# Antibody Fv variants against ribosomal protein uL23c

The target was large ribosomal subunit protein uL23c from Gracilariaceae.

Target sequence: MSNNKNTLALMNIIKRPILTDKTTKMVEDNKYYFAVEIKTKKSEIKQAVEKLFNVKVEKINTLIIRPQKKRIGKHTGYKSQYKKAIVKLNNKYRINLFSDN

Starting Fv, numbered sequentially along each chain: VH: QVQLVQSGAEVKKPGASVKVSCKASGYSFYLSVMHWVRQAPGQGLEWMGYIAPFFGGTKYNEKFKGKATMTSDTSASTAYMELSSLRSDDTAVYYCARALSIQNLAMAYWGQGTTVTVSS VL: DIVMTQSPSTLSASVGDRVTITCKASQSISKWLAWYQQKPGKAPKLLISDATTLQSGVPSRFSGSGSGTEFTLTISSLQPDDFATYFCQQTKSTPYTFGQGTKLEIK

Computed backbone of the complex, before any changes:
Amino acid sequence: MSNNKNTLALMNIIKRPILTDKTTKMVEDNKYYFAVEIKTKKSEIKQAVEKLFNVKVEKINTLIIRPQKKRIGKHTGYKSQYKKAIVKLNNKYRINLFSDN
Amino acid sequence: QVQLVQSGAEVKKPGASVKVSCKASGYSFYLSVMHWVRQAPGQGLEWMGYIAPFFGGTKYNEKFKGKATMTSDTSASTAYMELSSLRSDDTAVYYCARALSIQNLAMAYWGQGTTVTVSS
Amino acid sequence: DIVMTQSPSTLSASVGDRVTITCKASQSISKWLAWYQQKPGKAPKLLISDATTLQSGVPSRFSGSGSGTEFTLTISSLQPDDFATYFCQQTKSTPYTFGQGTKLEIK
């Protein structure tokens, strides 16, 4: 029960995997892409990934994805802004869920 | 504690379909990997595929693509496997099994198995 | 597909014996090898993950060794409860193939 509360807090940092043809190919290099909370630092992302997935992170790169304009009928709005984290795991660890797609 | 409870035995005629369920408890179903494994009578174990809800994906053994369809209902913590166009050689015990972790895919927790019998 | 070959297919032994089951992979699987025990009418039970890591609740008489292409499950002093079928499985790359099994029987 207490682990569920900690897991929910960490999922506020690590929101979802980013799954595209390109990001799936990066799994070959032990690199994994996540949408993360925009105000988080690399060190916070590292701790969250390591705790959620029980792995060791070698390197993290981040970039902010700007809001993208979208249209719904007559109205113009913006998709949510988010931070992309590119997480390279230590070579002793892997998440081989999408290899051989 | 981790527990996997599967649906009961099924007897089917050739050409029918069957949907086996696997109700999970005692862990975060959403963040975990669920395998499906088959065992024909008197035979060894065959890995059929897995589903990983958080990672949004399924992975099938090519042998079972088109035969098996794996889905899940995260709100019910239940995995499903549907077998279509059943033949007599689909007669087997079907197991769900949770991976130890997303980085160690060894099958640490097993359901009790569901016997599917396909006969005319 | 990575082919997993177990030897022997059947092993007869007495209580107290030291037994060894070998599993060979057709290509390197590093440490990504699991061992399972299965008794008739029951689901398999995980004994060892990562080639050498004993699962919680598994007696210490079980041990695993090896890396790369050749792996060994050892039971140091066979007990009556250990007569079963044993499977290895690689978890490096899909499909996650099993060995054909080794039936351990009472001599």
């Amino acid at each position: 029960m207490s682990n569920n509360k900690n897991t929910l807090a960490l999922m506020n940092i690590i929101k979802r995997p980013i799954l595209t043809d390109k990001t799936t190919k990066m799994v070959e290099d032990n690199k994994y892409y996540f949408a993360v909370e925009i105000k988080t630092k690399k060190s916070e992302i590292k701790q969250a990934v390591e705790k959620l997935f029980n792995v060791k992170v070698e390197k993290i790169n981040t970039l902010i994805i700007r809001p993208q304009k979208k249209r719904i009928g007559k109205h113009t709005g913006y998709k949510s802004q988010y931070k992309k984290a590119i997480v390279k795991l230590n070579n002793k660890y892997r998440i081989n869920l999408f290899s051989d797609n | 504690q981790v527990q996997l409870v599967q649906s009961g035995a099924e007897v089917k005629k050739p050409g029918a379909s069957v949907k086996v369920s696997c109700k999970a408890s005692g862990y975060s179903f959403y963040l975990s990997v669920m395998h499906w494994v088959r065992q024909a009578p008197g035979q060894g174990l065959e890995w059929m595929g897995y589903i990983a809800p958080f990672f949004g994906g399924t992975k099938y053994n090519e042998k079972f693509k088109g035969k098996a369809t794996m889905t899940s209902d995260t709100s019910a913590s239940t995995a499903y496997m549907e077998l279509s166009s059943l033949r007599s050689d689909d007669t087997a015990v079907y197991y769900c099994a949770r991976a130890l972790s997303i980085q160690n895919l060894a099958m640490a927790y097993w359901g009790q198995g569901t016997t599917v019998t396909v006969s005319s | 597909d990575i082919v997993m070959t177990q030897s022997p297919s059947t092993l007869s032994a007495s209580v107290g014996d030291r037994v060894t089951i070998t599993c060979k992979a057709s290509q390197s699987i590093s440490k990504w090898l699991a061992w399972y025990q299965q008794k008739p009418g029951k689901a398999p039970k995980l004994l060892i993950s990562d080639a050498t890591t004993l699962q919680s609740g598994v007696p210490s008489r079980f041990s695993g060794s090896g890396s790369g292409t050749e792996f060994t499950l050892t039971i140091s002093s066979l007990q009556p409860d250990d007569f079963a079928t044993y499977f290895c499985q690689q978890t490096k790359s899909t499909p996650y193939t099993f060995g054909q099994g080794t039936k351990l029987e009472i001599k």

All structures and binding outcomes described here were computed, and none was measured.

## 1. Heavy-chain L31F/G57T

Heavy-chain L31F/G57T was predicted to stabilize the complex and became the working design. In CDR-H1, leucine had touched only target M11, whereas phenylalanine also reached the hydrophobic I14, L52 and F53. In CDR-H2, threonine supplied a hydrogen bond to the target L97 backbone, where glycine had made no lasting contact. Either gain may have outweighed the loss of light-chain contacts with target R94.

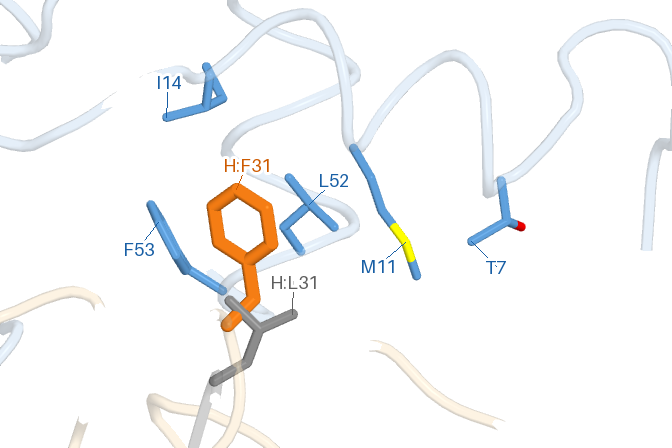
Heavy-chain L31F, with the old side chain in gray, the new one in orange, and target residues including M11, I14, L52 and F53 in blue. The close-ups each come from a single predicted structure, whose polar contacts are dashed; a bond that most other predictions lack is treated as absent in the text.

## 2. Heavy-chain S28W/F55L

The heavy-chain S28W/F55L mutant was a poorer predicted binder than the working design. Tryptophan added contacts with target T7 and L8, but leucine in CDR-H2 kept only target L97, giving up I95 and F98, and the binding pose shifted. Lost aromatic coverage was a plausible cause, although the edits were not separated.

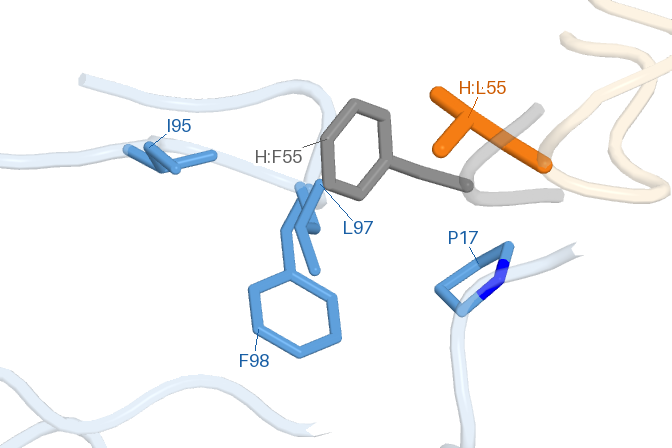
Heavy-chain F55L beside target P17, I95, L97 and F98.

## 3. Heavy-chain S28T

Heavy-chain S28T was predicted to be neutral, so serine stayed. Threonine lost the contact with target M11, while light-chain contacts with target R94 returned. This CDR-H1 contact therefore seemed minor or easily compensated.

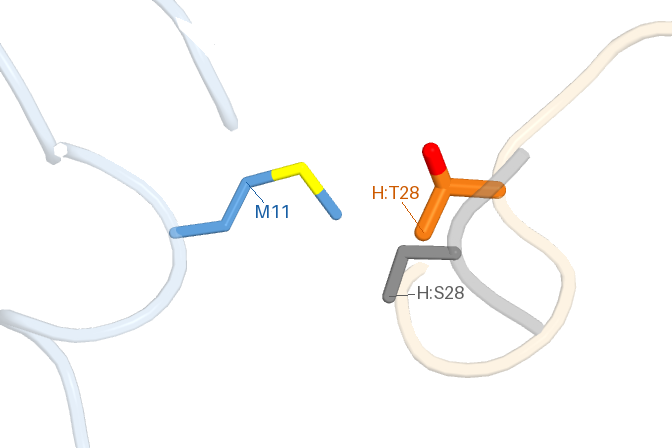
Heavy-chain S28T near target M11.

## 4. Heavy-chain V33F/T57Y

The calculation strongly disfavored heavy-chain V33F/T57Y. Valine had rested against target L97 and threonine had bonded to its backbone, but the mutant could not be placed reliably. Two added aromatic rings may have overcrowded the space around that leucine.

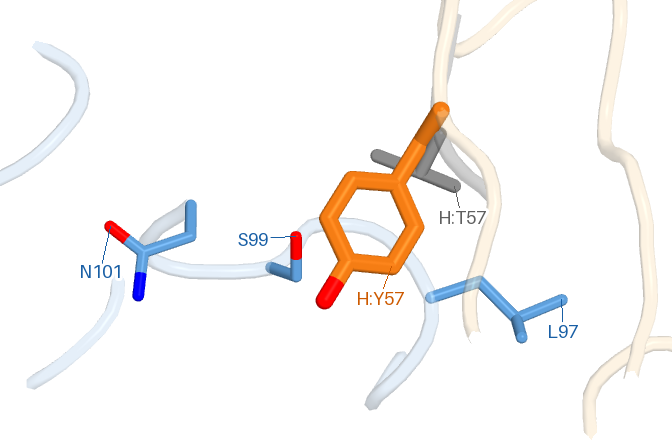
Heavy-chain T57Y, laid onto the working design's pose, with target L97, S99 and N101.

## 5. Heavy-chain Y30E

Heavy-chain Y30E was predicted to be deleterious. The CDR-H1 tyrosine had hydrogen-bonded to the backbone of target K15, whereas glutamate found no lasting partner, despite the positive charges of target K15 and R16. Tyrosine's reach and its ability to donate a hydrogen bond probably mattered more than complementary charge.

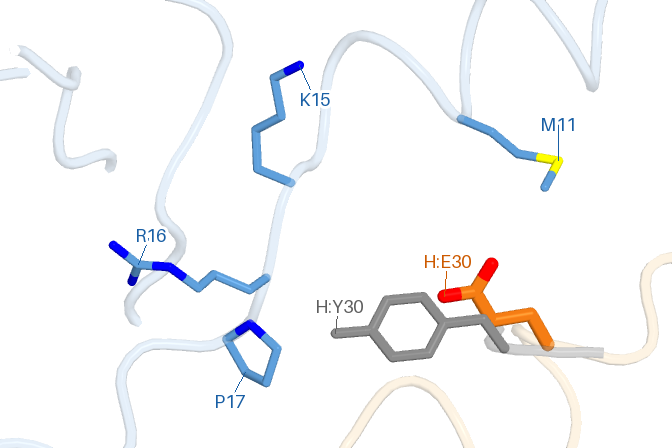
Heavy-chain Y30E with target M11, K15, R16 and P17.

## 6. Heavy-chain A52V

The heavy-chain A52V edit was predicted to destabilize the complex. Alanine in CDR-H2 had only grazed target L97, and valine made fuller contact. However, the pose shifted, with heavy-chain F31 losing target I14 and F53, and heavy-chain F55 losing target I95. The extra bulk apparently gained one contact at the expense of more useful ones.

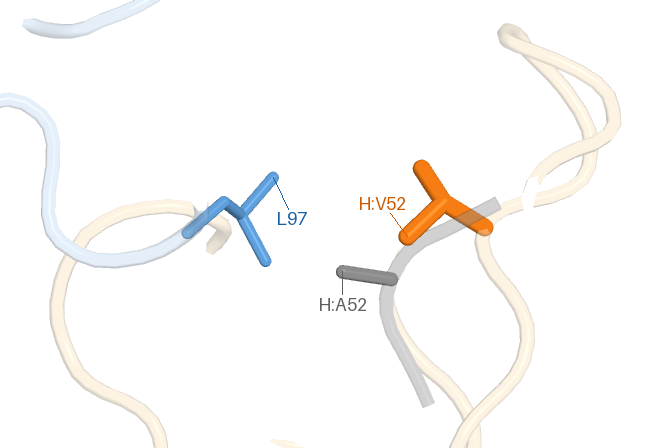
Heavy-chain A52V next to target L97.

## 7. Heavy-chain A52D/F54L

Heavy-chain A52D/F54L gave a far poorer predicted binder, with no dependable binding geometry. The CDR-H2 phenylalanine had nestled among target I14, R16, P17, F34 and F53. Leucine may have underfilled that site, or aspartate may have brought an unpaired charge against the nonpolar target L97.

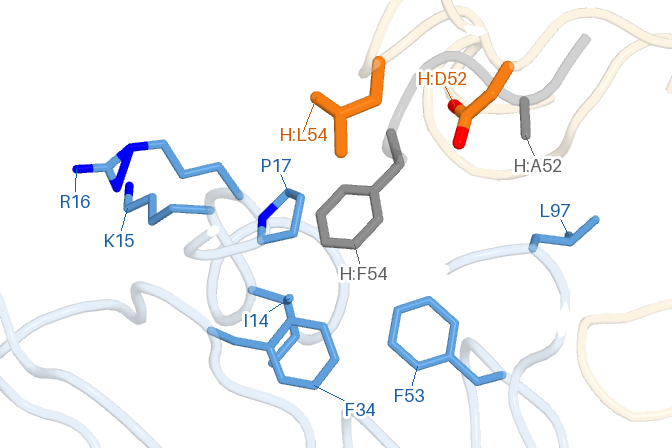
Heavy-chain A52D/F54L, superimposed on the working design's pose, with target I14, P17, F34, F53 and L97.

## 8. Heavy-chain F31L/Q103M

Heavy-chain F31L/Q103M was predicted to be strongly deleterious, and its position on the target was uncertain. It removed both the ring that had spanned target M11, I14, L52 and F53 and the CDR-H3 amide beside target V55 and Y93. Neither edit could be blamed individually.

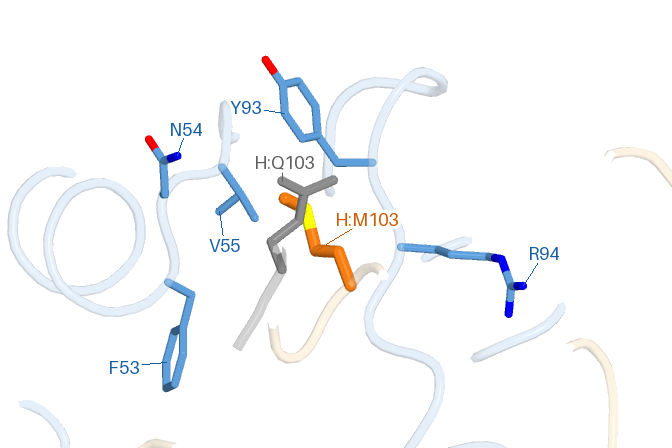
Heavy-chain Q103M with target F53, V55, Y93 and R94.

## 9. Heavy-chain V33I/F55W

The calculation favored heavy-chain V33I/F55W, which became the working design. Isoleucine maintained valine's contact with target L97. Tryptophan kept target I95, L97 and F98 and extended to F34 and F53, suggesting that its larger ring system suited this broad hydrophobic patch. Heavy-chain K59 and Q103 also gained hydrogen bonds to the target backbone, at S99 and R94 respectively. The credit belonged to the pair of edits, since neither was tested alone.

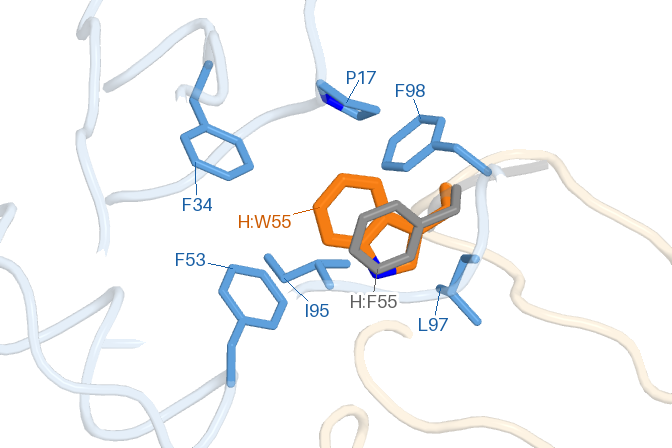
Heavy-chain F55W among target F34, F53, I95, L97 and F98.

## 10. Heavy-chain I33V/light-chain T94L

Combining heavy-chain I33V with light-chain T94L was predicted to destabilize the complex. Valine still met target L97, while leucine in CDR-L3 merely brushed target D100, where threonine had brushed both D100 and N101. These small local changes explained little, although hydrogen bonds elsewhere rearranged and those to target K15 and S99 disappeared.

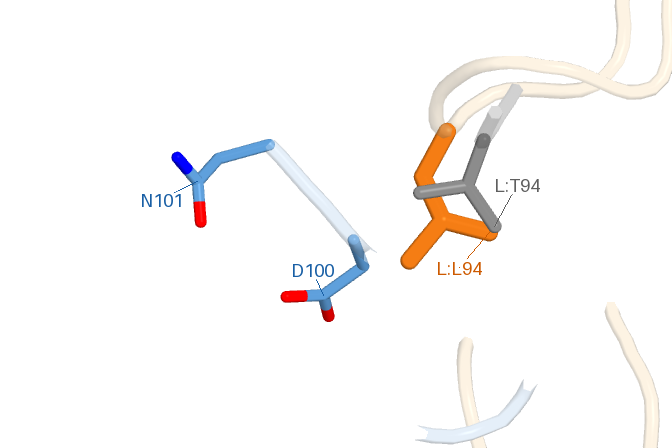
Light-chain T94L near target D100 and N101.

## 11. Heavy-chain I102Y/Q103D

Heavy-chain I102Y/Q103D was heavily disfavored by the calculation and yielded no trustworthy pose. In CDR-H3, isoleucine had lain against target F53 and L97, while glutamine had bonded to the target R94 backbone. Tyrosine's bulk could have interfered, as could aspartate's charge and lack of a side-chain hydrogen-bond donor.

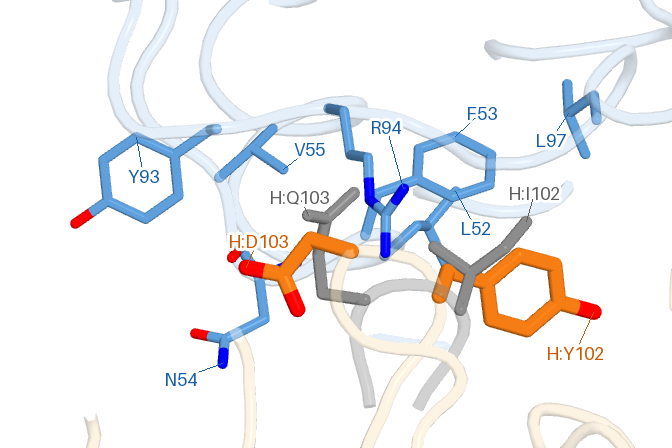
Heavy-chain I102Y/Q103D with target F53, N54, V55, R94 and L97.

## 12. Heavy-chain I102K

Heavy-chain I102K was predicted to destabilize the complex severely, leaving the binding orientation unresolved. Isoleucine's partners, target F53 and L97, were both nonpolar. Lysine in the same place would probably have had to shed water without gaining a compensating countercharge.

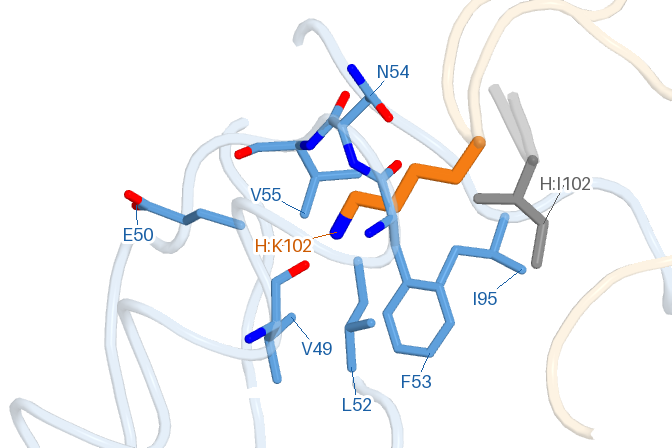
Heavy-chain I102K, laid onto the working design's pose, with target L52, F53, V55 and I95.

## 13. Heavy-chain F54Y/light-chain S93Y

Heavy-chain F54Y with light-chain S93Y made a much poorer predicted binder that lacked a credible pose. The heavy-chain edit added a hydroxyl to a ring in the largely nonpolar site around target P17, F34 and F53. The light-chain edit put a large ring where serine had touched target N101. Either could have disrupted the fit.

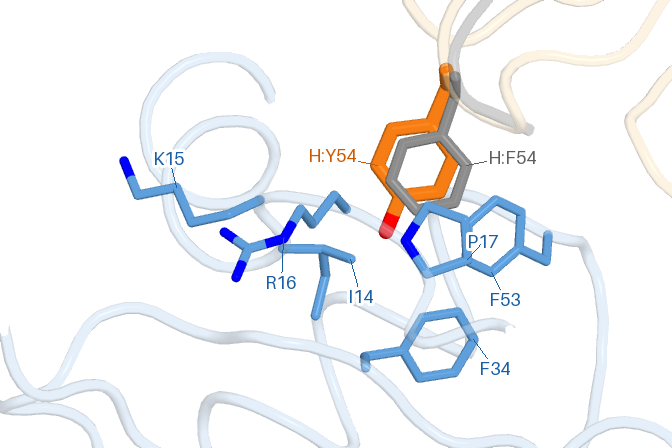
Heavy-chain F54Y, overlaid on the working design's pose, with target I14, R16, P17, F34 and F53.

## 14. Heavy-chain F31Y/I102Y

The heavy-chain F31Y/I102Y mutant was predicted to be highly deleterious. Heavy-chain Y31 gained a hydrogen bond to target N12 but lost I14 and F53. Heavy-chain Y102 retained target F53 and L97 and bonded through its backbone to N96. Meanwhile, hydrogen bonds to target K15, R94 and S99 vanished. The new polar contacts apparently did not repay these losses.

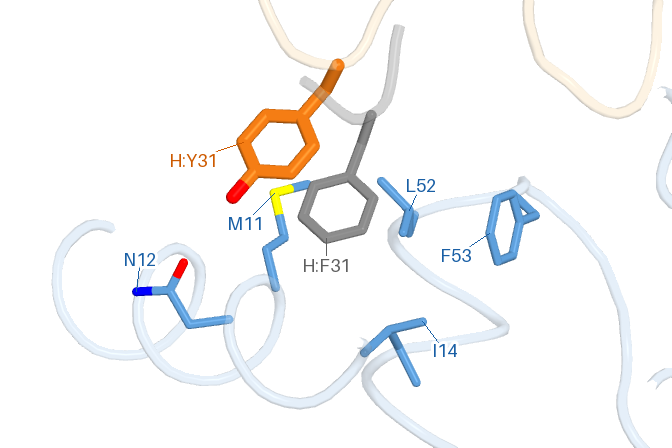
Heavy-chain F31Y with target M11, N12, I14, L52 and F53.

## 15. Heavy-chain F54W

Heavy-chain F54W was strongly disfavored by the calculation, and no reliable complex emerged. This single edit suggested that the site formed by target I14, R16, P17, F34 and F53 fitted phenylalanine closely. The earlier leucine and tyrosine mutants agreed with that reading, although each had carried a second edit.

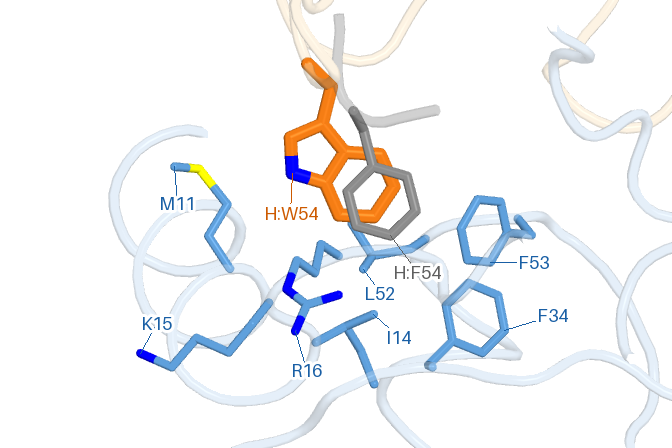
Heavy-chain F54W with target I14, R16, F34 and F53.

## 16. Heavy-chain I102F/Q103N

Heavy-chain I102F/Q103N was a poorer predicted binder than the working design. Phenylalanine kept isoleucine's partners and added target I95. Asparagine preserved the hydrogen bond to the target R94 backbone but exchanged N54 and V55 for Y93. The cost may have arisen farther away, where hydrogen bonds to target K15 and S99 were lost.

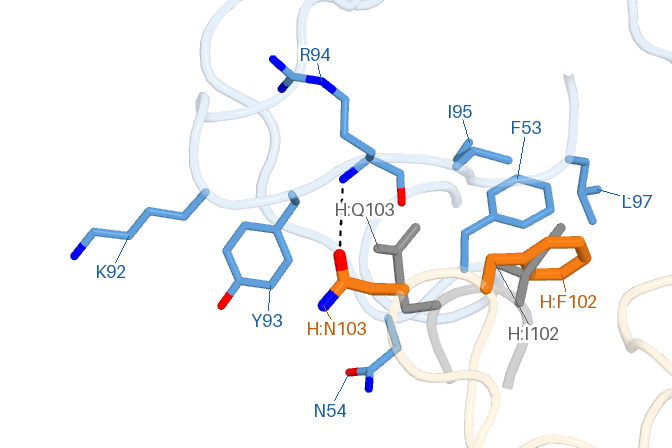
Heavy-chain I102F/Q103N with target F53, Y93, R94, I95 and L97.

## 17. Heavy-chain Q103N

Heavy-chain Q103N alone was predicted to be beneficial and joined the working design. Glutamine had hydrogen-bonded only to the target R94 backbone, whereas asparagine bonded to the backbones of target F53, R94 and N96 and lay against F53 and I95. The shorter amide seemed better placed among these backbone groups, even though heavy-chain F31 lost target I14 and F53. Comparison with the previous mutant implicated heavy-chain I102F as the costly edit there.

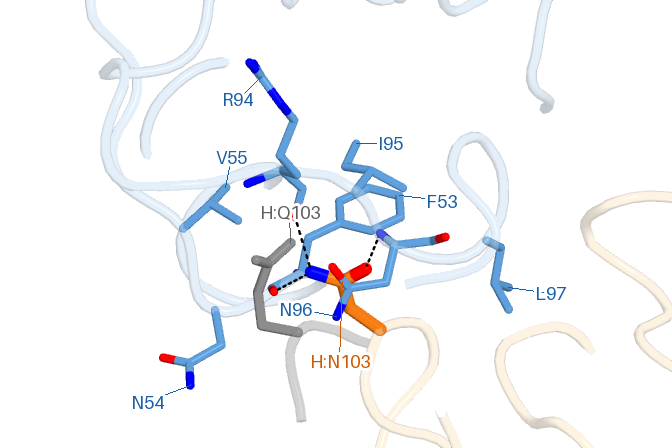
Heavy-chain Q103N with target F53, R94, I95 and N96.

## 18. Heavy-chain K59M/light-chain W32S

Heavy-chain K59M together with light-chain W32S was predicted to be neutral and was not carried forward. Methionine traded lysine's salt bridge with target D100 for contacts with F98 and S99, while serine in CDR-L1 lost tryptophan's contact with target N101. These interactions with the target's tail were probably minor or offset by the new packing.

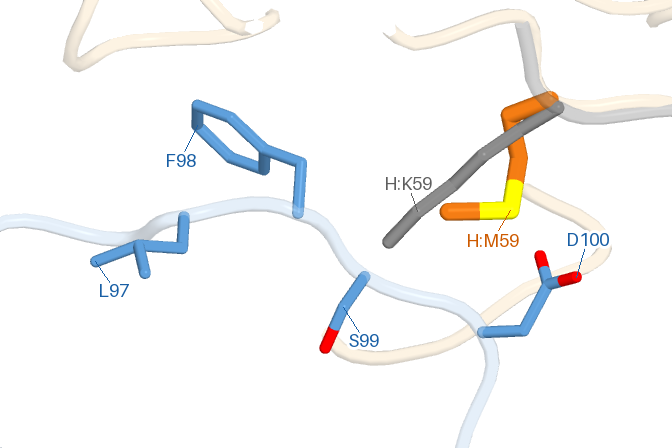
Heavy-chain K59M with target L97, F98, S99 and D100.

## The best design and what the target wants

The best design carried heavy-chain L31F/V33I/F55W/G57T/Q103N with an unchanged light chain. It was a far better predicted binder than the start, and its interface was modelled with confidence.

Final sequence: VH: QVQLVQSGAEVKKPGASVKVSCKASGYSFYFSIMHWVRQAPGQGLEWMGYIAPFWGTTKYNEKFKGKATMTSDTSASTAYMELSSLRSDDTAVYYCARALSINNLAMAYWGQGTTVTVSS VL: DIVMTQSPSTLSASVGDRVTITCKASQSISKWLAWYQQKPGKAPKLLISDATTLQSGVPSRFSGSGSGTEFTLTISSLQPDDFATYFCQQTKSTPYTFGQGTKLEIK

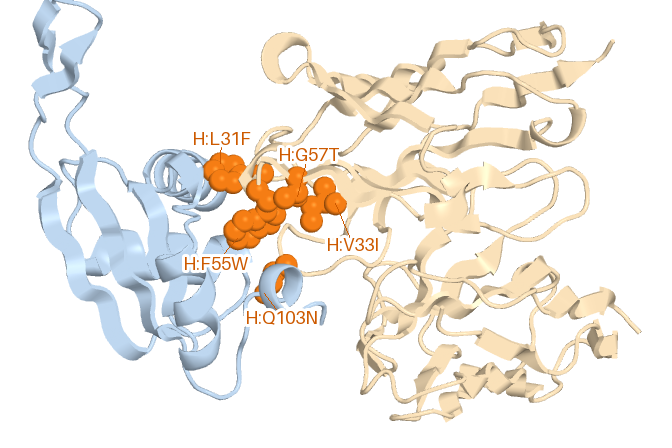
The final complex, with the target in pale blue, the binder in pale orange and the side chains that differ from the start as orange spheres.

The predictions favored a hydrophobic heavy-chain surface fitted around target F53. Heavy-chain F54 occupied the site lined by target I14, R16, P17, F34 and F53, while heavy-chain W55 stretched from target P17 and F53 to I95, L97 and F98. Phenylalanine at heavy-chain 31 covered target M11 and L52, and the aliphatic heavy-chain I102 and L105 together covered target L52, F53 and L97. Heavy-chain F31 and W55 were favored alongside T57 and I33 respectively, so their separate contributions remained uncertain.

Among polar residues, the calculation favored those that reached the target backbone: tyrosine at heavy-chain 30 for target K15, and asparagine at heavy-chain 103 for target F53, R94 and N96. The contacts of heavy-chain K59 and light-chain W32 with the target's tail appeared more replaceable.

The predictions disfavored glutamate at heavy-chain 30, side chains larger than alanine at 52, replacement of phenylalanine at 54, and charged or aromatic residues at 102. Added bulk or extra hydrogen bonds did not guarantee a better predicted binder, since a local gain could come with losses elsewhere in the interface.